# Reworking a two-helix face against a pyrophosphokinase

The target is 2-amino-4-hydroxy-6-hydroxymethyldihydropteridine pyrophosphokinase from Alphaproteobacteria.

Target sequence: MIFIGIGANLSHPRWGPPRAICAAALRALGPGITVLRRARWYESAPVPVSDQPWYVNGLAEIATGLSPADLLARLLATEAGFGRARSVPNAARTLDLDVIAYGDLVSAPGESPILPHPRMHERLFVLLPLAELAPDWRHPRFGRGVHQLIDAVPPGDQVVRPVADDRAEDWRSGRPG

Starting minibinder: MSKEEKLKALYELFKKYLEIQLKEQGLNISDEEELIEDFKKYIYSKFGDYFEEYIKDFTKEEIDEFIKNFIKEILK

Folding the sequences together gives this model.
Amino acid sequence: MIFIGIGANLSHPRWGPPRAICAAALRALGPGITVLRRARWYESAPVPVSDQPWYVNGLAEIATGLSPADLLARLLATEAGFGRARSVPNAARTLDLDVIAYGDLVSAPGESPILPHPRMHERLFVLLPLAELAPDWRHPRFGRGVHQLIDAVPPGDQVVRPVADDRAEDWRSGRPG
Amino acid sequence: MSKEEKLKALYELFKKYLEIQLKEQGLNISDEEELIEDFKKYIYSKFGDYFEEYIKDFTKEEIDEFIKNFIKEILK
């Protein structure tokens, strides 16, 4: 199972609010990547706490013949195509895409990219949707289940909850976002 | 690996993953110092997560200088 993370927290004049941006991203991954399913969209408070708007986050299972390196390059190229939310200094990126896990791959020392994503086990905005898609998932490096990883996240500044009016197939062609 | 060999590998990673992002950002930020600072935030947050082995062997000053030189080369 190959999982990618999606995130946005600022509206864009062309692509609209963060949830629409995240849905558009799943449609824009390009040839050789098939989105099989996604978890619900989640909203999450910024970490560290700040005046920034909350994020919309998602997780999708994909099928691809791309290597981990080529998949990451494709995701970063897709991010660049969405640009910045504003033409001002220090404007946040419109879209964040990440490779979360690539089957049971654990990168060897010195190998790049590092997979599974080295912070995924600390991030509720990844772990909660992952538990939804794959409740029996185990971290291939740590051997811990997704629910064990969720329970290990310290209580604190991670506030994450599902989006109420989610439309599960908004990423498919011909469906309204 | 020697430090010189690590710098060459880092340059190839920047070319592979980050050149297109930098060119998009250059269209929106004309002040070189602001562009450098914005690109550094991206490097230390996202790129560092995947390529920690190449980032951790350099000081922050060495990475900052590398980024300046990369930007100047790409956006001539």

Every structure and every outcome here is computed: a structure prediction model judges how well each interface holds together, and nothing has been measured in the lab.

## Round 1: Lys46→Glu + Asp49→Val

What happens when two charged residues on the binder's second helix change together, Lys46 to glutamate and Asp49 to valine? The pair is predicted to be strongly deleterious, so the starting design remains the working design. Lys46 forms salt bridges with the target's Glu79 and Asp98 and hydrogen-bonds to the backbone of Leu97, though it also sits near the like-charged Arg93. Asp49 pairs with Arg119 and Arg123 and hydrogen-bonds to His117. With the mutations, the model cannot place either residue reliably. A likely reason is charge: glutamate would face acids, and valine has nothing to offer the arginines. The round cannot say which mutation does more harm.

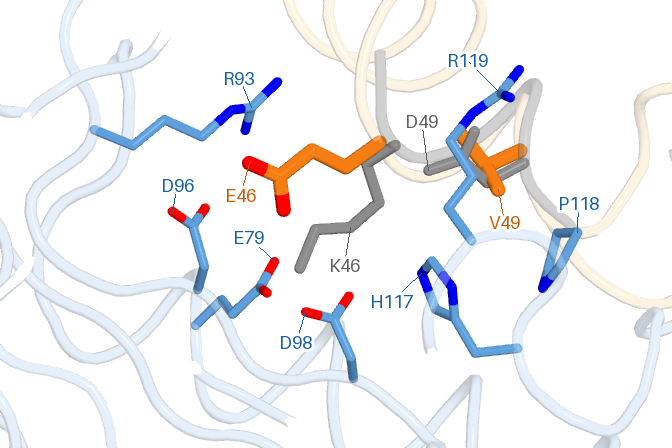
Lys46→Glu and Asp49→Val, with the old side chains in gray, the new ones in orange and target residues, including Glu79, Arg93, Asp98 and Arg119, in blue. Dashes in these pictures mark polar contacts in a single prediction; the description keeps to bonds found in a majority of the models.

## Round 2: Tyr54→Asn

Can Tyr54, further along helix 2, give way to the smaller, polar asparagine? Computed binding goes down sharply, and the mutation is not kept. In the working design, Tyr54 makes only slight contact with the target's Gly110 and Ser112. The asparagine version has no dependable pose, so there are no new contacts to compare. Losing the aromatic ring may matter, but such light contacts do not account for so large a drop.

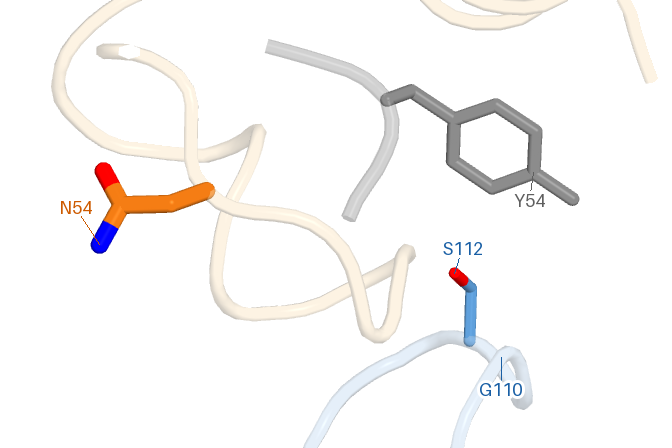
Tyr54→Asn, with the variant laid onto the earlier design's pose near the target's Gly110 and Ser112.

## Round 3: Ile55→Phe

Does a larger, aromatic side chain help at Ile55, in the loop after helix 2? This mutation scores far below the working design, which carries on unchanged. Ile55 has no lasting contact with the target to begin with, and the model finds no trustworthy position for Phe55. The contacts therefore offer no explanation.

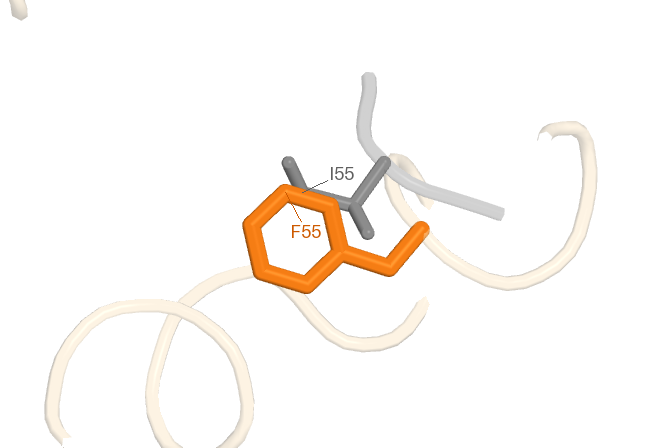
Ile55→Phe, where no target residue is close enough to be drawn.

## Round 4: Lys16→Arg

Is one positive charge as good as another at Lys16, on helix 1? Apparently not: arginine is predicted to be very harmful here, and lysine stays. Lys16 rests against the target's Ala69 and forms a salt bridge with Asp70. Arginine could in principle keep that charge pairing, yet the predicted complex becomes too uncertain to read. Charge alone does not explain the result; arginine's greater bulk might.

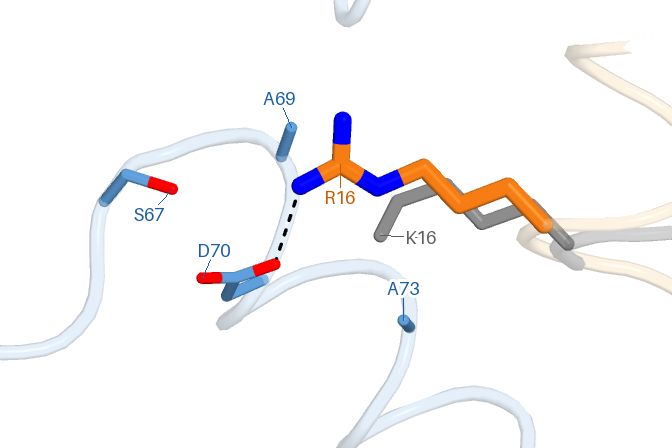
Lys16→Arg beside the target's Ser67, Ala69, Asp70 and Ala73.

## Round 5: Gln25→Met

What if Gln25, near the end of helix 1 and without a steady target contact, becomes the less polar methionine? The mutation is predicted to be helpful, a plain gain, and Met25 joins the working design. The new side chain itself only brushes the target's Arg84. The larger changes are elsewhere: Tyr17 gains a hydrogen bond to the backbone of Ser112, and Phe47 now lies against Leu72 and Leu76. In exchange, Asp49 loses its contact with His117 and its salt bridge with Arg123, while Tyr50 no longer touches Leu72. The gain may reflect this resettled interface more than anything Met25 does directly.

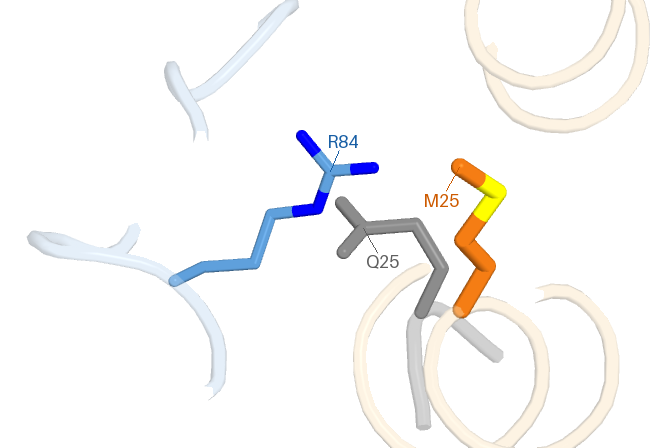
Gln25→Met near the target's Arg84.

## Round 6: Tyr54→Gln

In the Met25 design, Tyr54 hydrogen-bonds to the backbone of the target's Gly110 and lies against that residue. Can glutamine, also polar but not aromatic, do the same job? It is predicted to be markedly deleterious, and Tyr54 stays. Gln54 keeps no steady contact with the target, so both the hydrogen bond and the packing at Gly110 disappear. That loss is a reasonable, though inferred, cause of the drop.

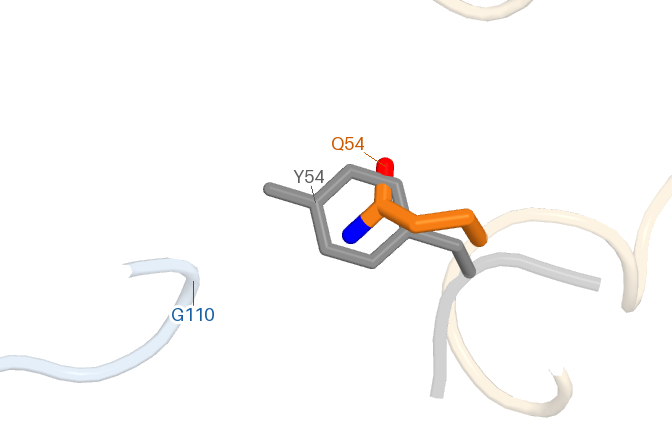
Tyr54→Gln beside the target's Gly110.

## Round 7: Lys16→Arg

Does the arginine swap at position 16 fare differently now that Met25 is in place? Computed binding again falls a long way, so the working design keeps Lys16. This time the pose can be read. Arg16 holds the salt bridge with the target's Asp70 but gives up the contact with Ala69. The larger arginine probably suits the space beside that small alanine less well than lysine does.

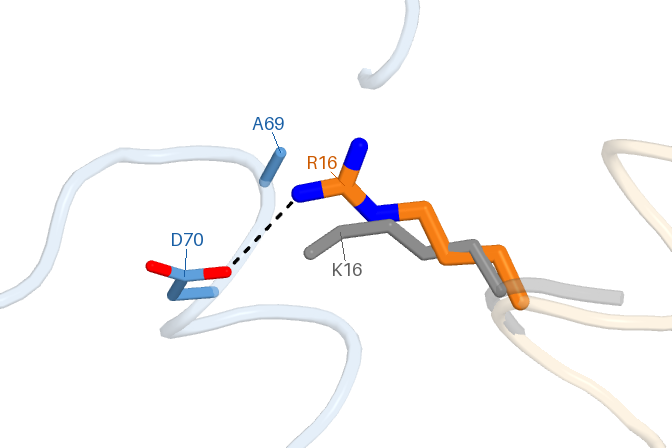
Lys16→Arg in the Met25 design, with the target's Ala69 and Asp70.

## Round 8: Ala9→Lys + Tyr54→Asn

What if Tyr54→Asn is tried in the Met25 design, together with a lysine in place of Ala9 on helix 1? The pair scores far above the working design, and both mutations are carried forward. Ala9 has no lasting target contact, and Lys9 adds only a light touch at Gly110. Asn54 keeps what Tyr54 had, a hydrogen bond to the backbone of Gly110 and contact with that residue. Asp49 also comes to rest against Arg119. Asparagine is small and polar, which may suit a glycine backbone, but the same mutation fails in the starting design. Neither partner can be given the credit here.

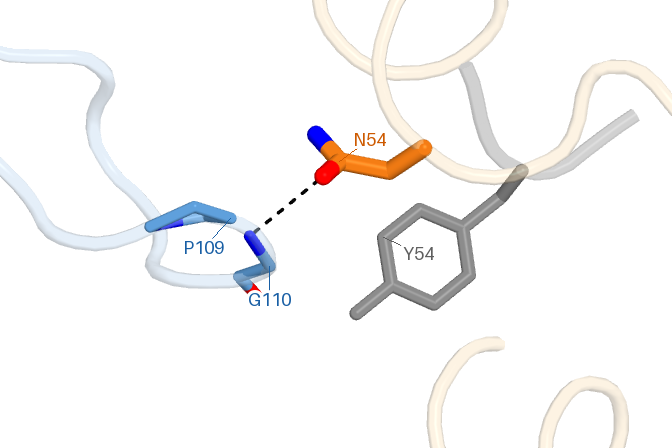
Ala9→Lys + Tyr54→Asn, a close-up of position 54 with the old binder laid onto the new pose by the target's Pro109 and Gly110.

## Round 9: Glu53→Ile

Would a greasy side chain serve better at Glu53, on helix 2, where the target's Ile114 and Pro118 are nearby? Isoleucine is predicted to be very harmful, and Glu53 remains. The glutamate touches those two nonpolar residues only lightly, so a nonpolar replacement might look promising. Instead the model loses a reliable pose, and the contacts do not show why.

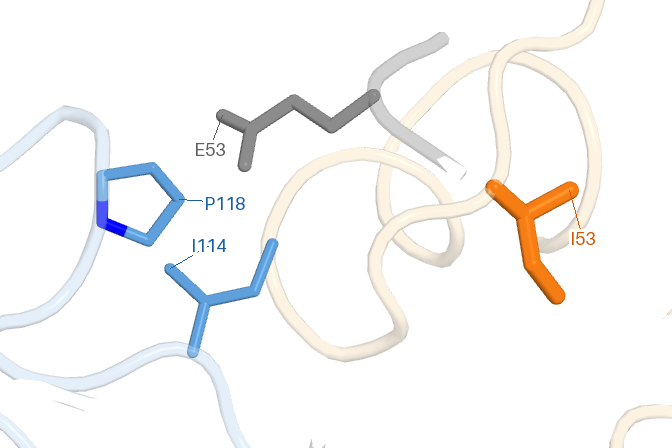
Glu53→Ile, with the variant laid onto the earlier design's pose near the target's Ile114 and Pro118.

## Round 10: Asp49→Leu

Can Asp49 trade its negative charge for leucine's nonpolar bulk? The trade scores well below the working design and is dropped. Asp49 forms a salt bridge with the target's Arg119 and lies against both Arg119 and Pro118. Leu49 keeps only the Pro118 contact. Lys16 gains a contact with Ala73, but hydrogen bonds vanish elsewhere: from Tyr17 to the backbone of Ser112, and from Tyr50 and Asn54 to the backbone of Gly110. An uncharged side chain cannot pair with Arg119, which probably contributes to the loss.

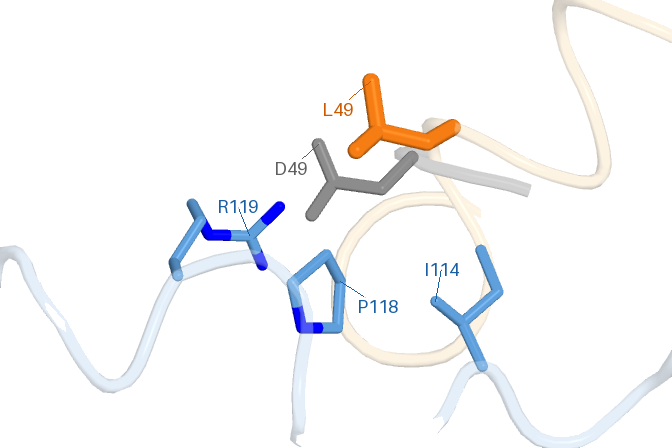
Asp49→Leu beside the target's Ile114, Pro118 and Arg119.

## Round 11: Gly26→Ile + Tyr50→Glu

What follows when Gly26, at the end of helix 1, becomes isoleucine while Tyr50, on helix 2, becomes glutamate? Together they are predicted to be severely deleterious, and neither is kept. Position 26 has no steady target contact before or after. Tyr50 hydrogen-bonds to the backbone of Gly110 and lies against Gly110, Ser112 and Ile114. Glu50 hydrogen-bonds to Ser112 and still meets Ile114, but loses Gly110. Glu24 gains contact with Gly83, while Asp49 leaves Arg119 and Asn54 loses its hydrogen bond to Gly110. Losing the aromatic ring may be part of the trouble, though this pair cannot settle it.

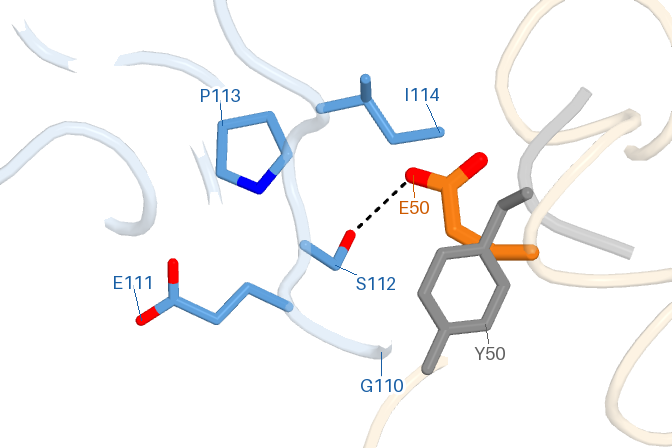
Gly26→Ile + Tyr50→Glu, a close-up of position 50 with target residues including Gly110, Ser112 and Ile114.

## Round 12: Tyr17→Phe + Gln21→Met

Can helix 1 become less polar at two contact positions, with phenylalanine for Tyr17 and methionine for Gln21? Computed binding drops steeply, and both original residues stay. Tyr17 lies against the target's Ala69, Leu72, Ala73 and Leu76 and hydrogen-bonds to Ser112, both side chain and backbone. Gln21 rests against Ala80. The double mutant has no dependable pose. Phenylalanine lacks the hydroxyl group, so losing the Ser112 bonds is a plausible factor, but the two mutations remain entangled.

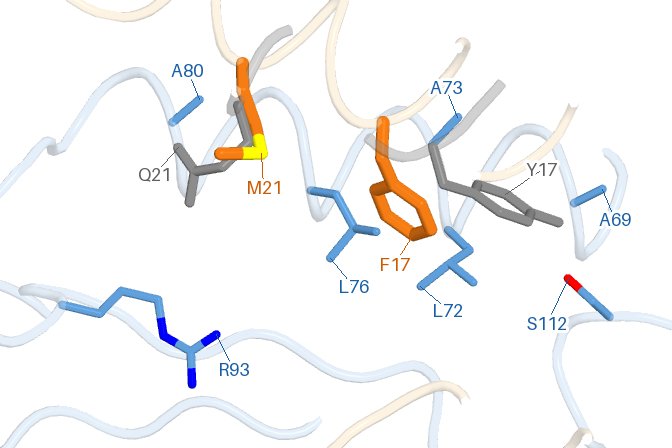
Tyr17→Phe + Gln21→Met, with the variant laid onto the earlier design's pose near target residues including Leu72, Leu76, Ala80 and Ser112.

## Round 13: Tyr50→Glu

How does Tyr50→Glu do alone, with Gly26 left in place? It is predicted to be strongly harmful by itself, so Tyr50 stays. This means Gly26→Ile is not needed for a large loss, although its own effect is still unknown. The model no longer places residue 50 with any certainty. Glutamate cannot supply the aromatic surface that tyrosine offers Gly110, Ser112 and Ile114, which is a likely part of the cause.

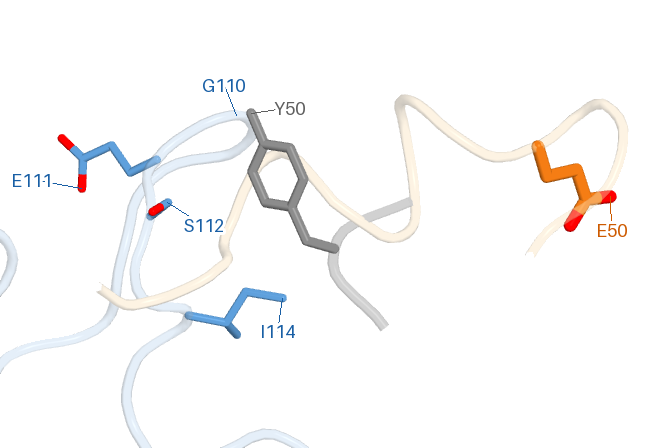
Tyr50→Glu, with the variant laid onto the earlier design's pose near the target's Gly110, Glu111, Ser112 and Ile114.

## Round 14: Gln21→Met

And Gln21→Met alone, with Tyr17 intact? It too scores far below the working design, and glutamine is retained. The mutation is therefore damaging without any help from Tyr17→Phe. Gln21's one listed contact is with the target's Ala80, which methionine might also be expected to make. The pose is too uncertain to check, and the contacts leave the size of the loss unexplained.

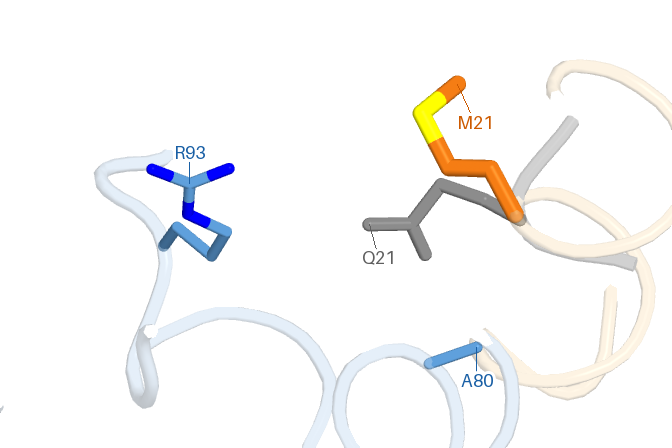
Gln21→Met, with the variant laid onto the earlier design's pose near the target's Ala80 and Arg93.

## Round 15: Lys16→Arg + Tyr17→Phe

What if neighbors Lys16 and Tyr17 change together, to arginine and phenylalanine? The combination is predicted to be highly deleterious, and the working design stands. Arg16 keeps the salt bridge with the target's Asp70 but loses Ala69. Phe17 keeps all four nonpolar contacts, yet without a hydroxyl it loses both hydrogen bonds to Ser112. Farther away, Asp49 leaves Arg119, and Tyr50 and Asn54 lose their hydrogen bonds to Gly110. Since Lys16→Arg is harmful alone in earlier backgrounds, the share due to Tyr17→Phe stays open.

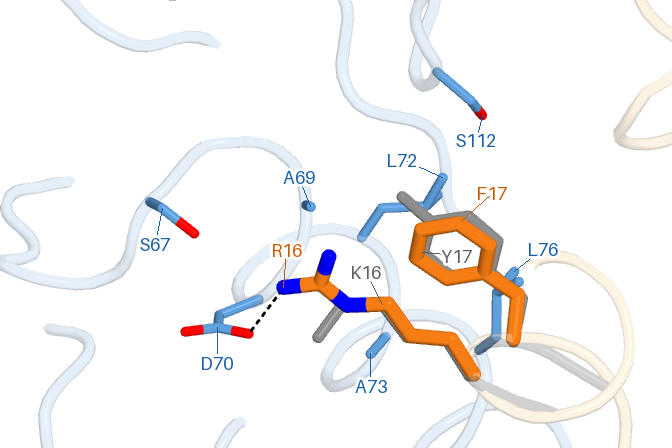
Lys16→Arg + Tyr17→Phe near target residues including Ala69, Asp70, Leu72, Leu76 and Ser112.

## The design that comes out ahead

The best design carries Ala9→Lys, Gln25→Met and Tyr54→Asn. It scores far above the starting design, and its predicted interface is confident.

Final sequence: MSKEEKLKKLYELFKKYLEIQLKEMGLNISDEEELIEDFKKYIYSKFGDYFEENIKDFTKEEIDEFIKNFIKEILK

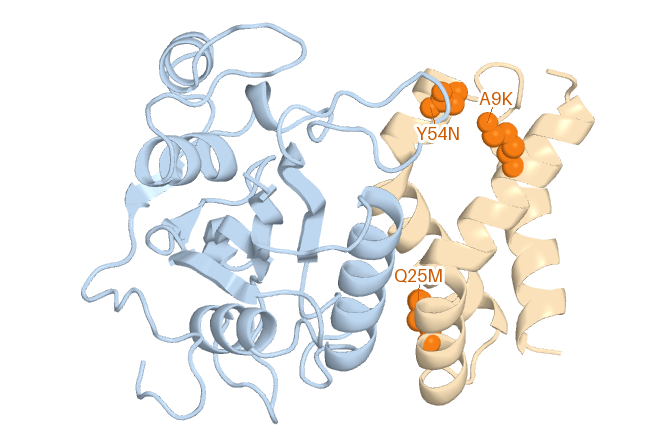
The whole final complex, with the target in pale blue, the binder in pale orange and the side chains that differ from the start as orange spheres.

## What this target wants from a binder

On helix 1, the predictions favor lysine at 16, beside Ala69 and Asp70; arginine fails in every background tried, even when it keeps the salt bridge. They favor tyrosine at 17, whose ring covers Ala69 to Leu76 while its hydroxyl serves Ser112, though phenylalanine is never tested alone. Glutamine is preferred to methionine at 21, for reasons the contacts do not reveal, whereas methionine is the better choice at 25.

On helix 2, position 49 wants a negative charge for Arg119, and position 50 wants an aromatic side chain against Gly110, Ser112 and Ile114. Lys46, facing Glu79, Asp96 and Asp98, looks well matched by charge, but its replacement is tested only alongside a change at 49. Position 54 needs a side chain that reaches the backbone of Gly110. Asparagine does so in the best design, but its benefit is seen only with Lys9 and Met25 present.

The predictions advise against removing or reversing charges that face opposite charges, and against assuming that similar side chains are interchangeable. Nor is a position without target contact free to change, as Ile55→Phe shows. A mutation that fails in one background may still deserve another try after the interface has shifted.